Nanobody designs against a mobilization protein

A tyrosine on a helical face of the target, a mobilization protein, stood out at the binding site, ringed by aromatic side chains from the starting nanobody. All structures and binding effects described here were predicted by computation, and none was measured.

Target sequence, possibly a single domain: MDIELLHIKCKESTRKAFNEYKRQVDVRLFPFDKGLHENLKAQMFQDIGMSVTKYFVNNYSLSLEQLKYLDNTLNEYKMLAGKTADNYSKRHFNI

Starting nanobody: EVQLVESGGGLVEAGGSLRLSCVASGLTISDFSMAWFRQVPGQEREFVSHINWDGSFTYYADSVKGRFTISRDNAKNAMYLQMNELKPDDTAVYYCAAWGLPEDSVDEDDEYDFWGQGTQVTVSS

This is the structural model for those sequences.
Amino acid sequence: MDIELLHIKCKESTRKAFNEYKRQVDVRLFPFDKGLHENLKAQMFQDIGMSVTKYFVNNYSLSLEQLKYLDNTLNEYKMLAGKTADNYSKRHFNI
Amino acid sequence: EVQLVESGGGLVEAGGSLRLSCVASGLTISDFSMAWFRQVPGQEREFVSHINWDGSFTYYADSVKGRFTISRDNAKNAMYLQMNELKPDDTAVYYCAAWGLPEDSVDEDDEYDFWGQGTQVTVSS
Repeated sequence: MDIELLHIKCKESTRKAFNEYKRQVDVRLFPFDKGLHENLKAQMFQDIGMSVTKYFVNNYSLSLEQLKYLDNTLNEYKMLAGKTADNYSKRHFNI
Repeated sequence: EVQLVESGGGLVEAGGSLRLSCVASGLTISDFSMAWFRQVPGQEREFVSHINWDGSFTYYADSVKGRFTISRDNAKNAMYLQMNELKPDDTAVYYCAAWGLPEDSVDEDDEYDFWGQGTQVTVSS
């Protein structure tokens, strides 16, 4: 498994997911509140995890240890995305 | 300015040991996952080992597993690579790296992968 490529894919997916989070906030039909914020964060986490996992599972034969590394790496990027979204929500909407 | 400075490289006989250090300034490594890479001139850079931000998870390339140990000391803002049972094939320039995104944004244009300048490890037979 190409470790540098994994981090490149994770950064790309994280950036794309956060940009979609912002787009959904901007075009929302409902008041932006903590419930919507948490739902959009959950969507970010799903999008990051699904896109990267599908790529590596489809292109590599991963051992159990490599799958654990993939999962841990994804969780690090999801945490950073969540912190970024939390800061965005607080700064722009005080929630 | 962010700097990662590797040290501890040198010449060693096969079967010997070395301990590499990576000391950071201008960033707090406890916010980052850290890694070691190595490169032989004319070849692509090779992953060696990864340690997450609090040290609770480590990962090794198959070629070094069981011989190398990655660790971090966030209080000293440093990361280490203990290299035992060294082989001539371990000869390379070793680089430390810090990977992460700024807490406040996912910035498309800023490079948040920080790399040291490398330290030479030469293993003689």

Numbering ran sequentially along each chain, without an antibody scheme. That tyrosine, target Y69, met H50, F57 and Y59 of the binder's CDR2. The binder's framework reached target I3, E4 and E65, and its CDR3 lay against target residues including H7, K11, R15 and L80. All mutations were in the binder.

Design 1. F57Y left the binder about as potent in predicted binding as the starting design. The tyrosine ring still lay against target Y69 and N72 but no longer against K68, and its added hydroxyl found no hydrogen-bond partner on the target. The mutation was not kept.

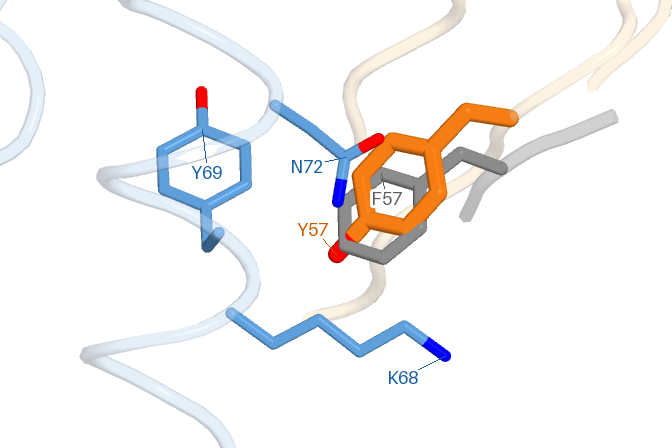
F57Y beside target K68, Y69 and N72, with the old side chain gray, the new one orange and target residues blue. In every panel, a dashed line is a polar contact in that particular model; the text follows the consensus of the predictions, so the two can differ.

Design 2. S33R with S105L amounted to a predicted setback. S33 in CDR1 had hydrogen-bonded to target E76, while S105 in CDR3 had no steady contact. Arginine could in principle pair with glutamate, but this binder could not be placed reliably, and neither mutation could be singled out.

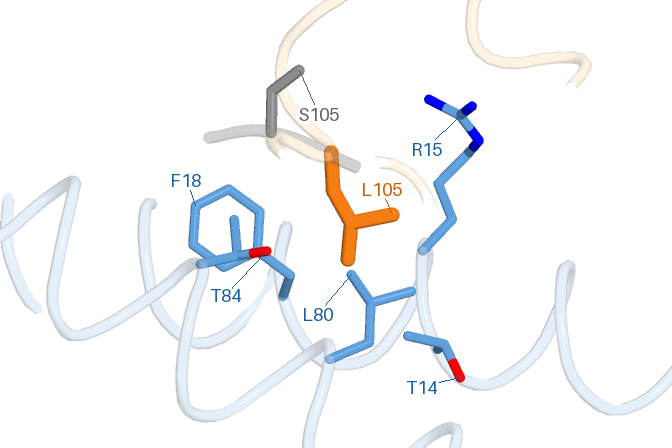
S105L with target T14, R15, F18, L80 and T84.

Design 3. With W99R present, the binder's modelled hold loosened. The CDR3 tryptophan had rested on target I3 and H7, and the arginine variant gave no trustworthy pose. A flexible, charged side chain was probably a poor substitute for the broad ring.

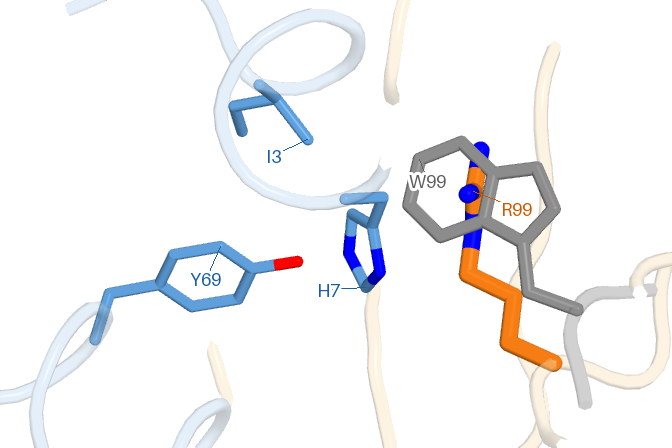
W99R with target I3, H7 and Y69.

Design 4. CDR3 was altered by W99F and G100L, and the computed grip weakened. The pair shrank the ring that had met target I3 and H7 and added bulk where glycine had grazed target L80. The new placement was uncertain, and either mutation could have been responsible.

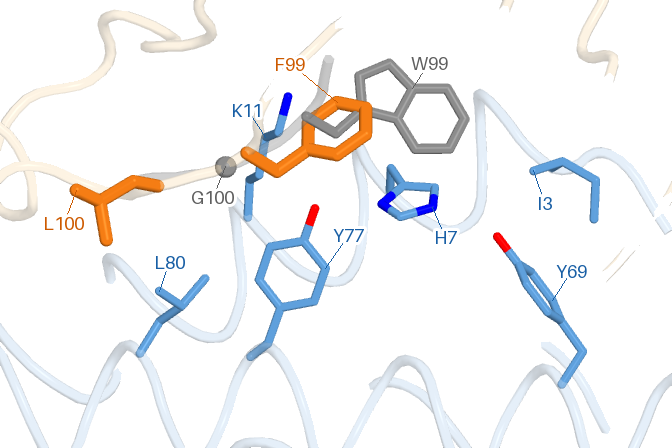
W99F and G100L with target I3, H7, Y77 and L80.

Design 5. W99R with L101V made the binder less potent in predicted binding than the best design so far. L101 in CDR3 had sat against target T14 and L80, but the new contacts could not be assigned. Since W99R had already hurt alone, this said little about valine.

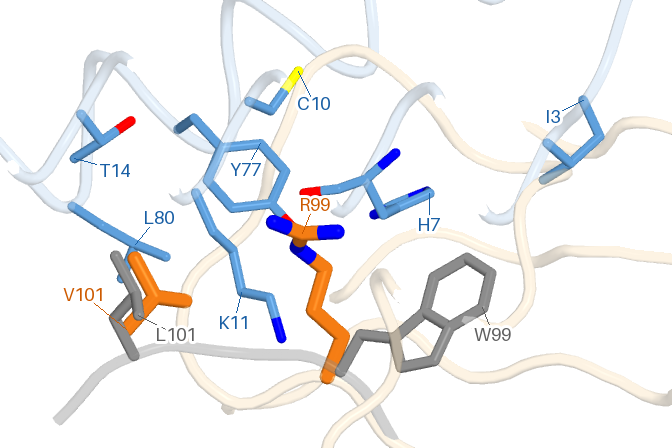
W99R and L101V laid onto the earlier design's pose, with target I3, H7, T14 and L80.

Design 6. The computed verdict on G100D was a setback. Glycine had only brushed target L80, and no dependable pose emerged with aspartate. As the leucine variant had also lost ground, the loop may have needed glycine's small size or backbone freedom.

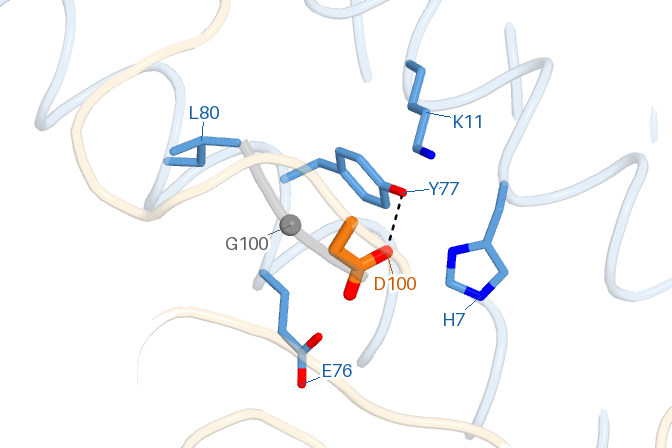
G100D with target E76, Y77 and L80.

Design 7. Once S33A was present, the predicted hold slackened. Alanine lacked the hydroxyl that had bonded to target E76, and the binder's position became uncertain. That polar link seemed to matter in the starting design, which remained the best so far.

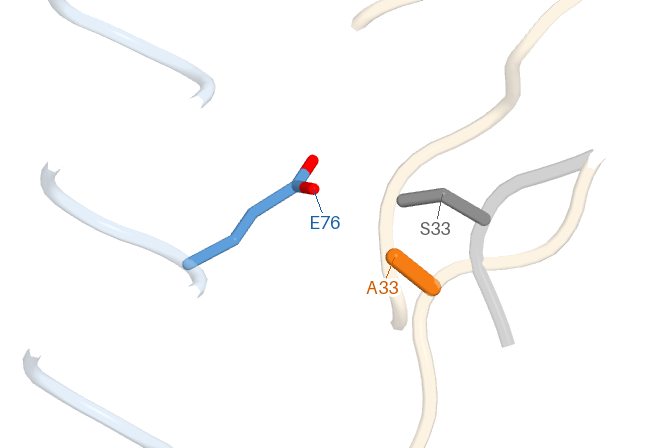
S33A with target E76.

Design 8. CDR3 received L101I and D104L, and the modelled grip stayed about the same. Isoleucine kept leucine's contacts with target T14 and L80, as might be expected of a similar hydrophobe. Position 104 had no steady contact before or after, and binder E108 stopped packing against target R15. Neither mutation was retained.

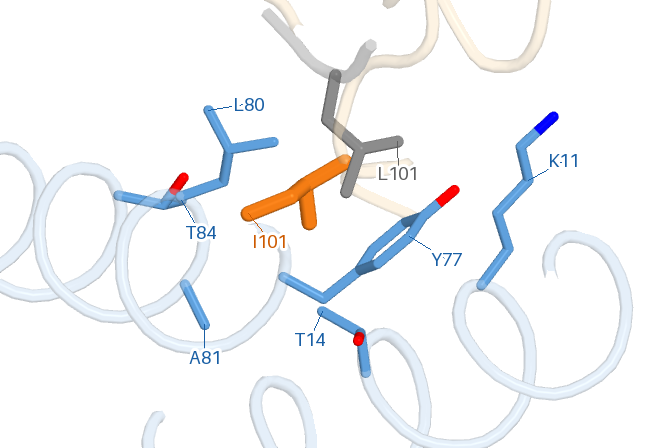
L101I with target T14, Y77 and L80.

Design 9. N52E with Y59S, both in CDR2, lowered the expected binding potency. N52 had lain against target E76, and Y59 against target E65 and Y69. Repulsion between glutamates and loss of the ring were both plausible causes, but the variant's pose was too uncertain to check. Both were dropped.

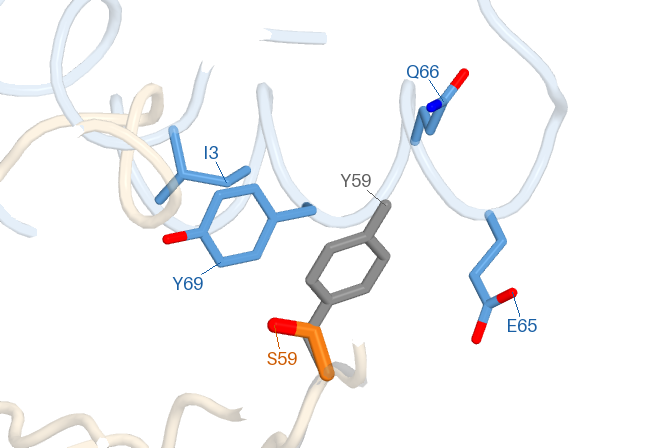
Y59S laid onto the earlier design's pose, with target I3, E65, Q66 and Y69.

Design 10. E111F came out as a predicted improvement. This CDR3 glutamate had lacked a steady partner, whereas phenylalanine settled against target T14 and L80, apparently suiting their nonpolar surfaces. The pose shifted: binder L101 left target T14, the S105 backbone hydrogen-bonded to target N87, and V106 met target N87 and Y88. This became the best design so far.

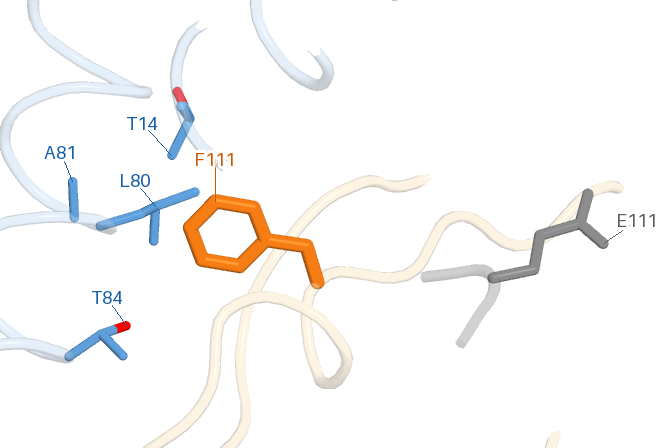
E111F with target T14, L80, A81 and T84, the old binder laid onto the new pose.

Design 11. With F57N and D104L in place, the computed hold loosened greatly. F57 had covered target Y69 and N72, while D104 had skimmed target N87, and the variant could not be positioned with confidence. Losing the ring seemed the likelier cause, since D104L had been tolerated in design 8, although that was before the pose shifted.

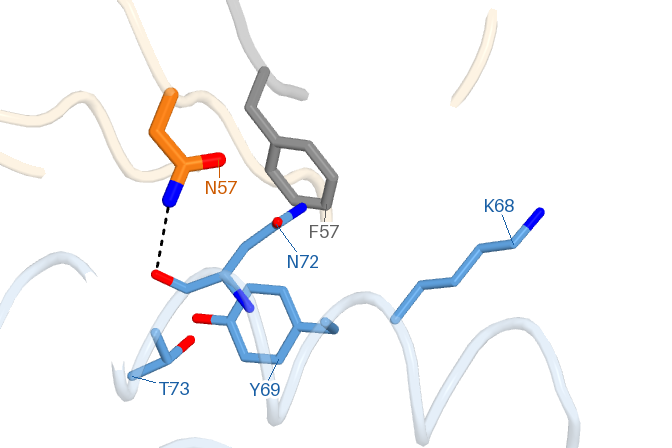
F57N with target K68, Y69, N72 and T73.

Design 12. The binder was altered by F57Y and L101V, and its predicted grip tightened. Each position kept its target partners, Y69 and N72 for the ring and L80 for valine. Elsewhere, binder S105 gained packing and a hydrogen bond with target T84, E108 met target N19, and F111 left target L80. The smaller valine may have let CDR3 settle differently, but its effect was not isolated. Both mutations were carried forward.

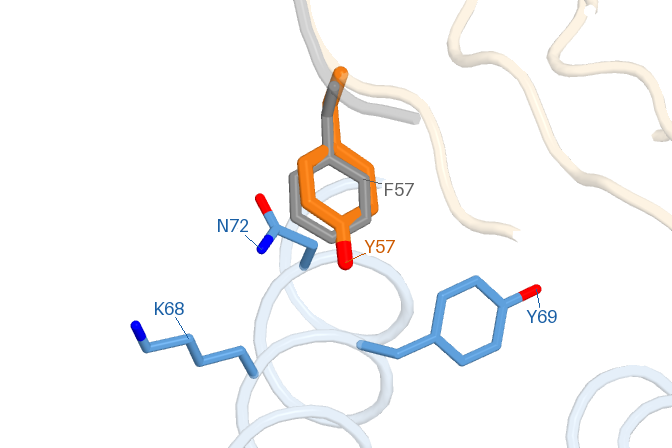
F57Y with target K68, Y69 and N72.

Design 13. F32Y with Y112E rendered the binder more potent in modelled binding. Position 32 in CDR1 still had no steady contact, and position 112 in CDR3 still only grazed target K11, so their contacts did not explain the gain. Binder Y59 newly reached target I3, and V101 reached target K83. Both mutations were kept.

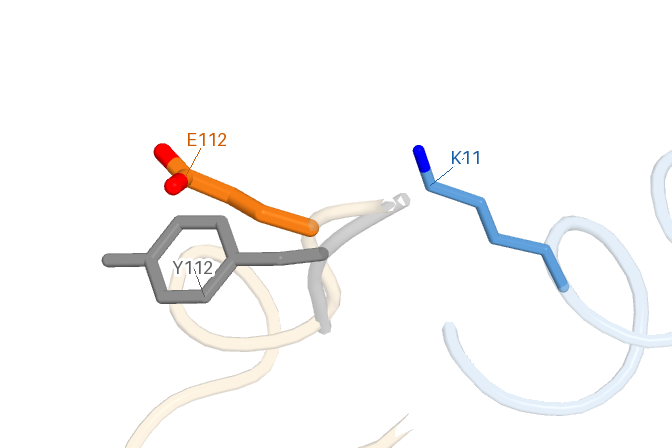
Y112E with target K11.

Design 14. The prediction for W53I was an improvement. The CDR2 tryptophan had leaned on target E76 and M79, while isoleucine lay against E76 and L80 and hydrogen-bonded to E76 through its backbone. Binder S33 and H50 lost their hydrogen bonds to E76, but H50 met target H7, N52 packed against E76, and the F111 backbone bonded to target R15. The smaller hydrophobe perhaps allowed a closer fit, and it was carried forward.

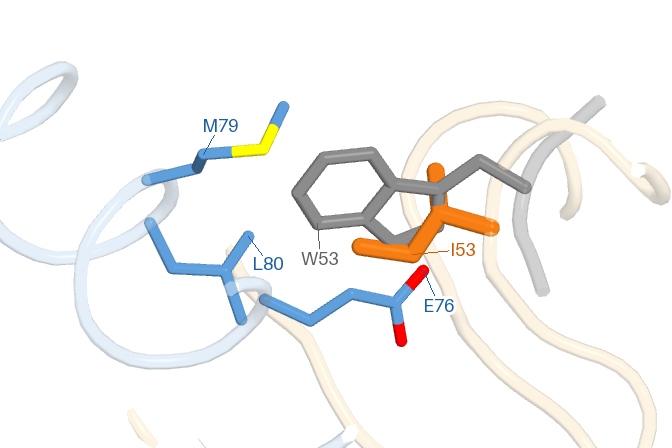
W53I with target E76, M79 and L80.

Design 15. When S33N and E103Y were present, the expected hold weakened sharply. Asparagine restored a hydrogen bond to target E76. In CDR3, however, E103 had made a salt bridge to target K83 and a backbone hydrogen bond to target N87, whereas tyrosine merely brushed target T84. Losing those links plausibly outweighed the gain, though the mutations were not tested separately.

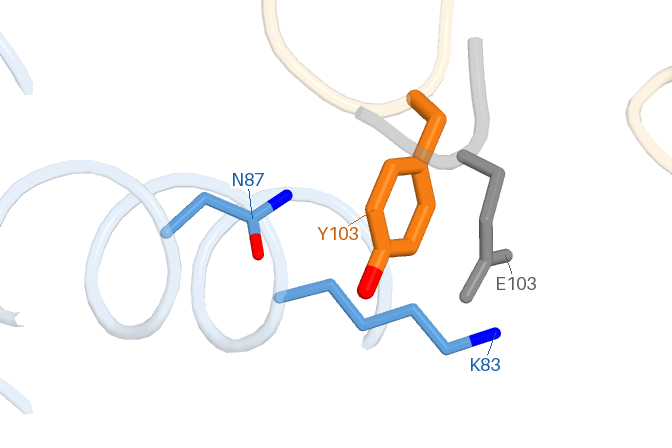
E103Y with target K83 and N87.

Design 16. The best design so far was altered by W99R, and its computed grip became far weaker. Arginine kept the contact with target H7 and added a salt bridge to target E4. Meanwhile binder H50, F111 and W115 lost their packing against target H7, R15 and E4, respectively. Despite some new contacts elsewhere, a charge pair apparently could not replace the ring.

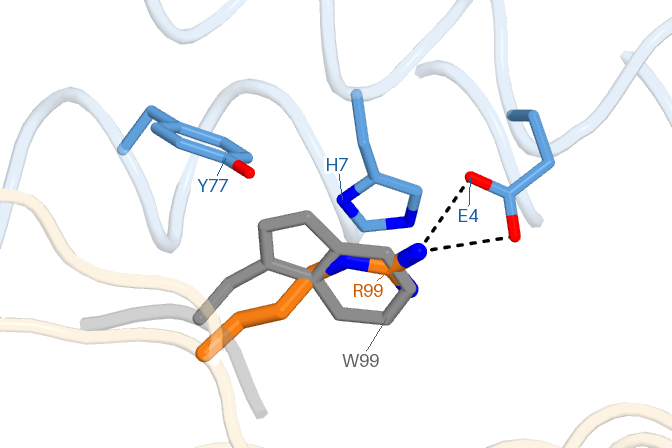
W99R with target E4, H7 and Y77.

Design 17. V106N with E112H reduced the predicted binding potency. Valine had nestled against target N87, Y88 and R91, while the polar asparagine scarcely reached R91. Histidine lost glutamate's glancing contacts with target K11 and R15. Lost packing, lost negative charge near those basic residues, or both could have been responsible.

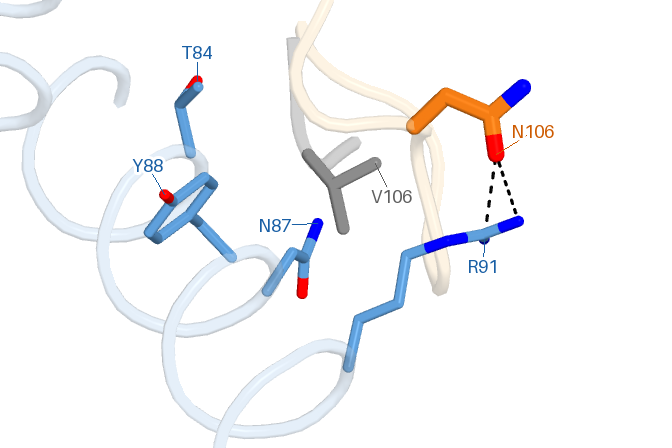
V106N with target T84, N87, Y88 and R91.

Design 18. D104N amounted to a roughly neutral change in predicted binding. Aspartate had lightly touched target N87 and R91, and asparagine grazed only N87, consistent with a peripheral position. Binder D31 also lost its salt bridge to target K83. The mutation was not kept.

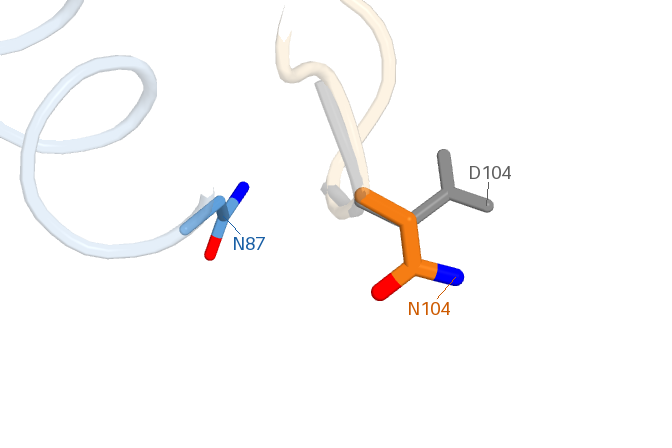
D104N with target N87.

Design 14 was the best overall, carrying F32Y, W53I, F57Y, L101V, E111F and Y112E. It was predicted to bind far better than the start, with a confidently modelled interface.

Final nanobody: EVQLVESGGGLVEAGGSLRLSCVASGLTISDYSMAWFRQVPGQEREFVSHINIDGSYTYYADSVKGRFTISRDNAKNAMYLQMNELKPDDTAVYYCAAWGVPEDSVDEDDFEDFWGQGTQVTVSS

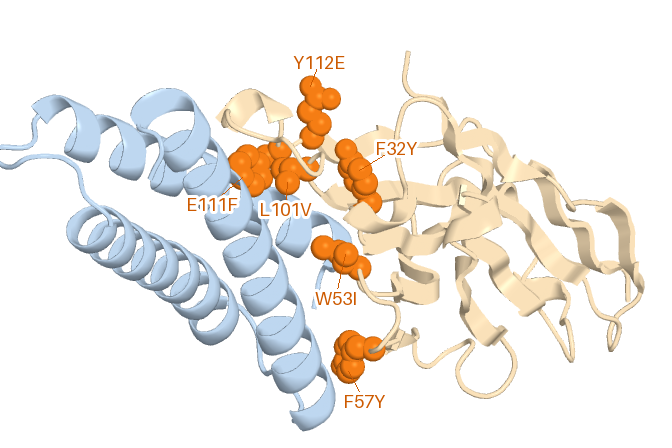
The final complex, with the target pale blue, the binder pale orange and side chains that differ from the start as orange spheres.

The predictions favored a binder with aromatic rings at 57 and 59 around target Y69, and tryptophan at 99 against target H7. They favored phenylalanine at 111 on the patch around target T14, L80 and A81, and isoleucine at 53 beside target E76 and L80. Valines at 101 and 106, against target L80 and Y88 respectively, also fitted, though support for them and for the rings at 57 and 59 came from paired mutations.

Around this packing, the favored design matched the target's charges: binder E103 with K83, D113 with K11, D107 and E108 with K22, R45 with E4, and K65 with E65. It also kept a hydrogen bond to target E76, supplied at the start by S33 and finally by the I53 backbone. The predictions argued against arginine at 99, against replacing glycine at 100 and, less certainly, against giving up glutamate at 103 or putting small polar side chains at 57, 59 or 106.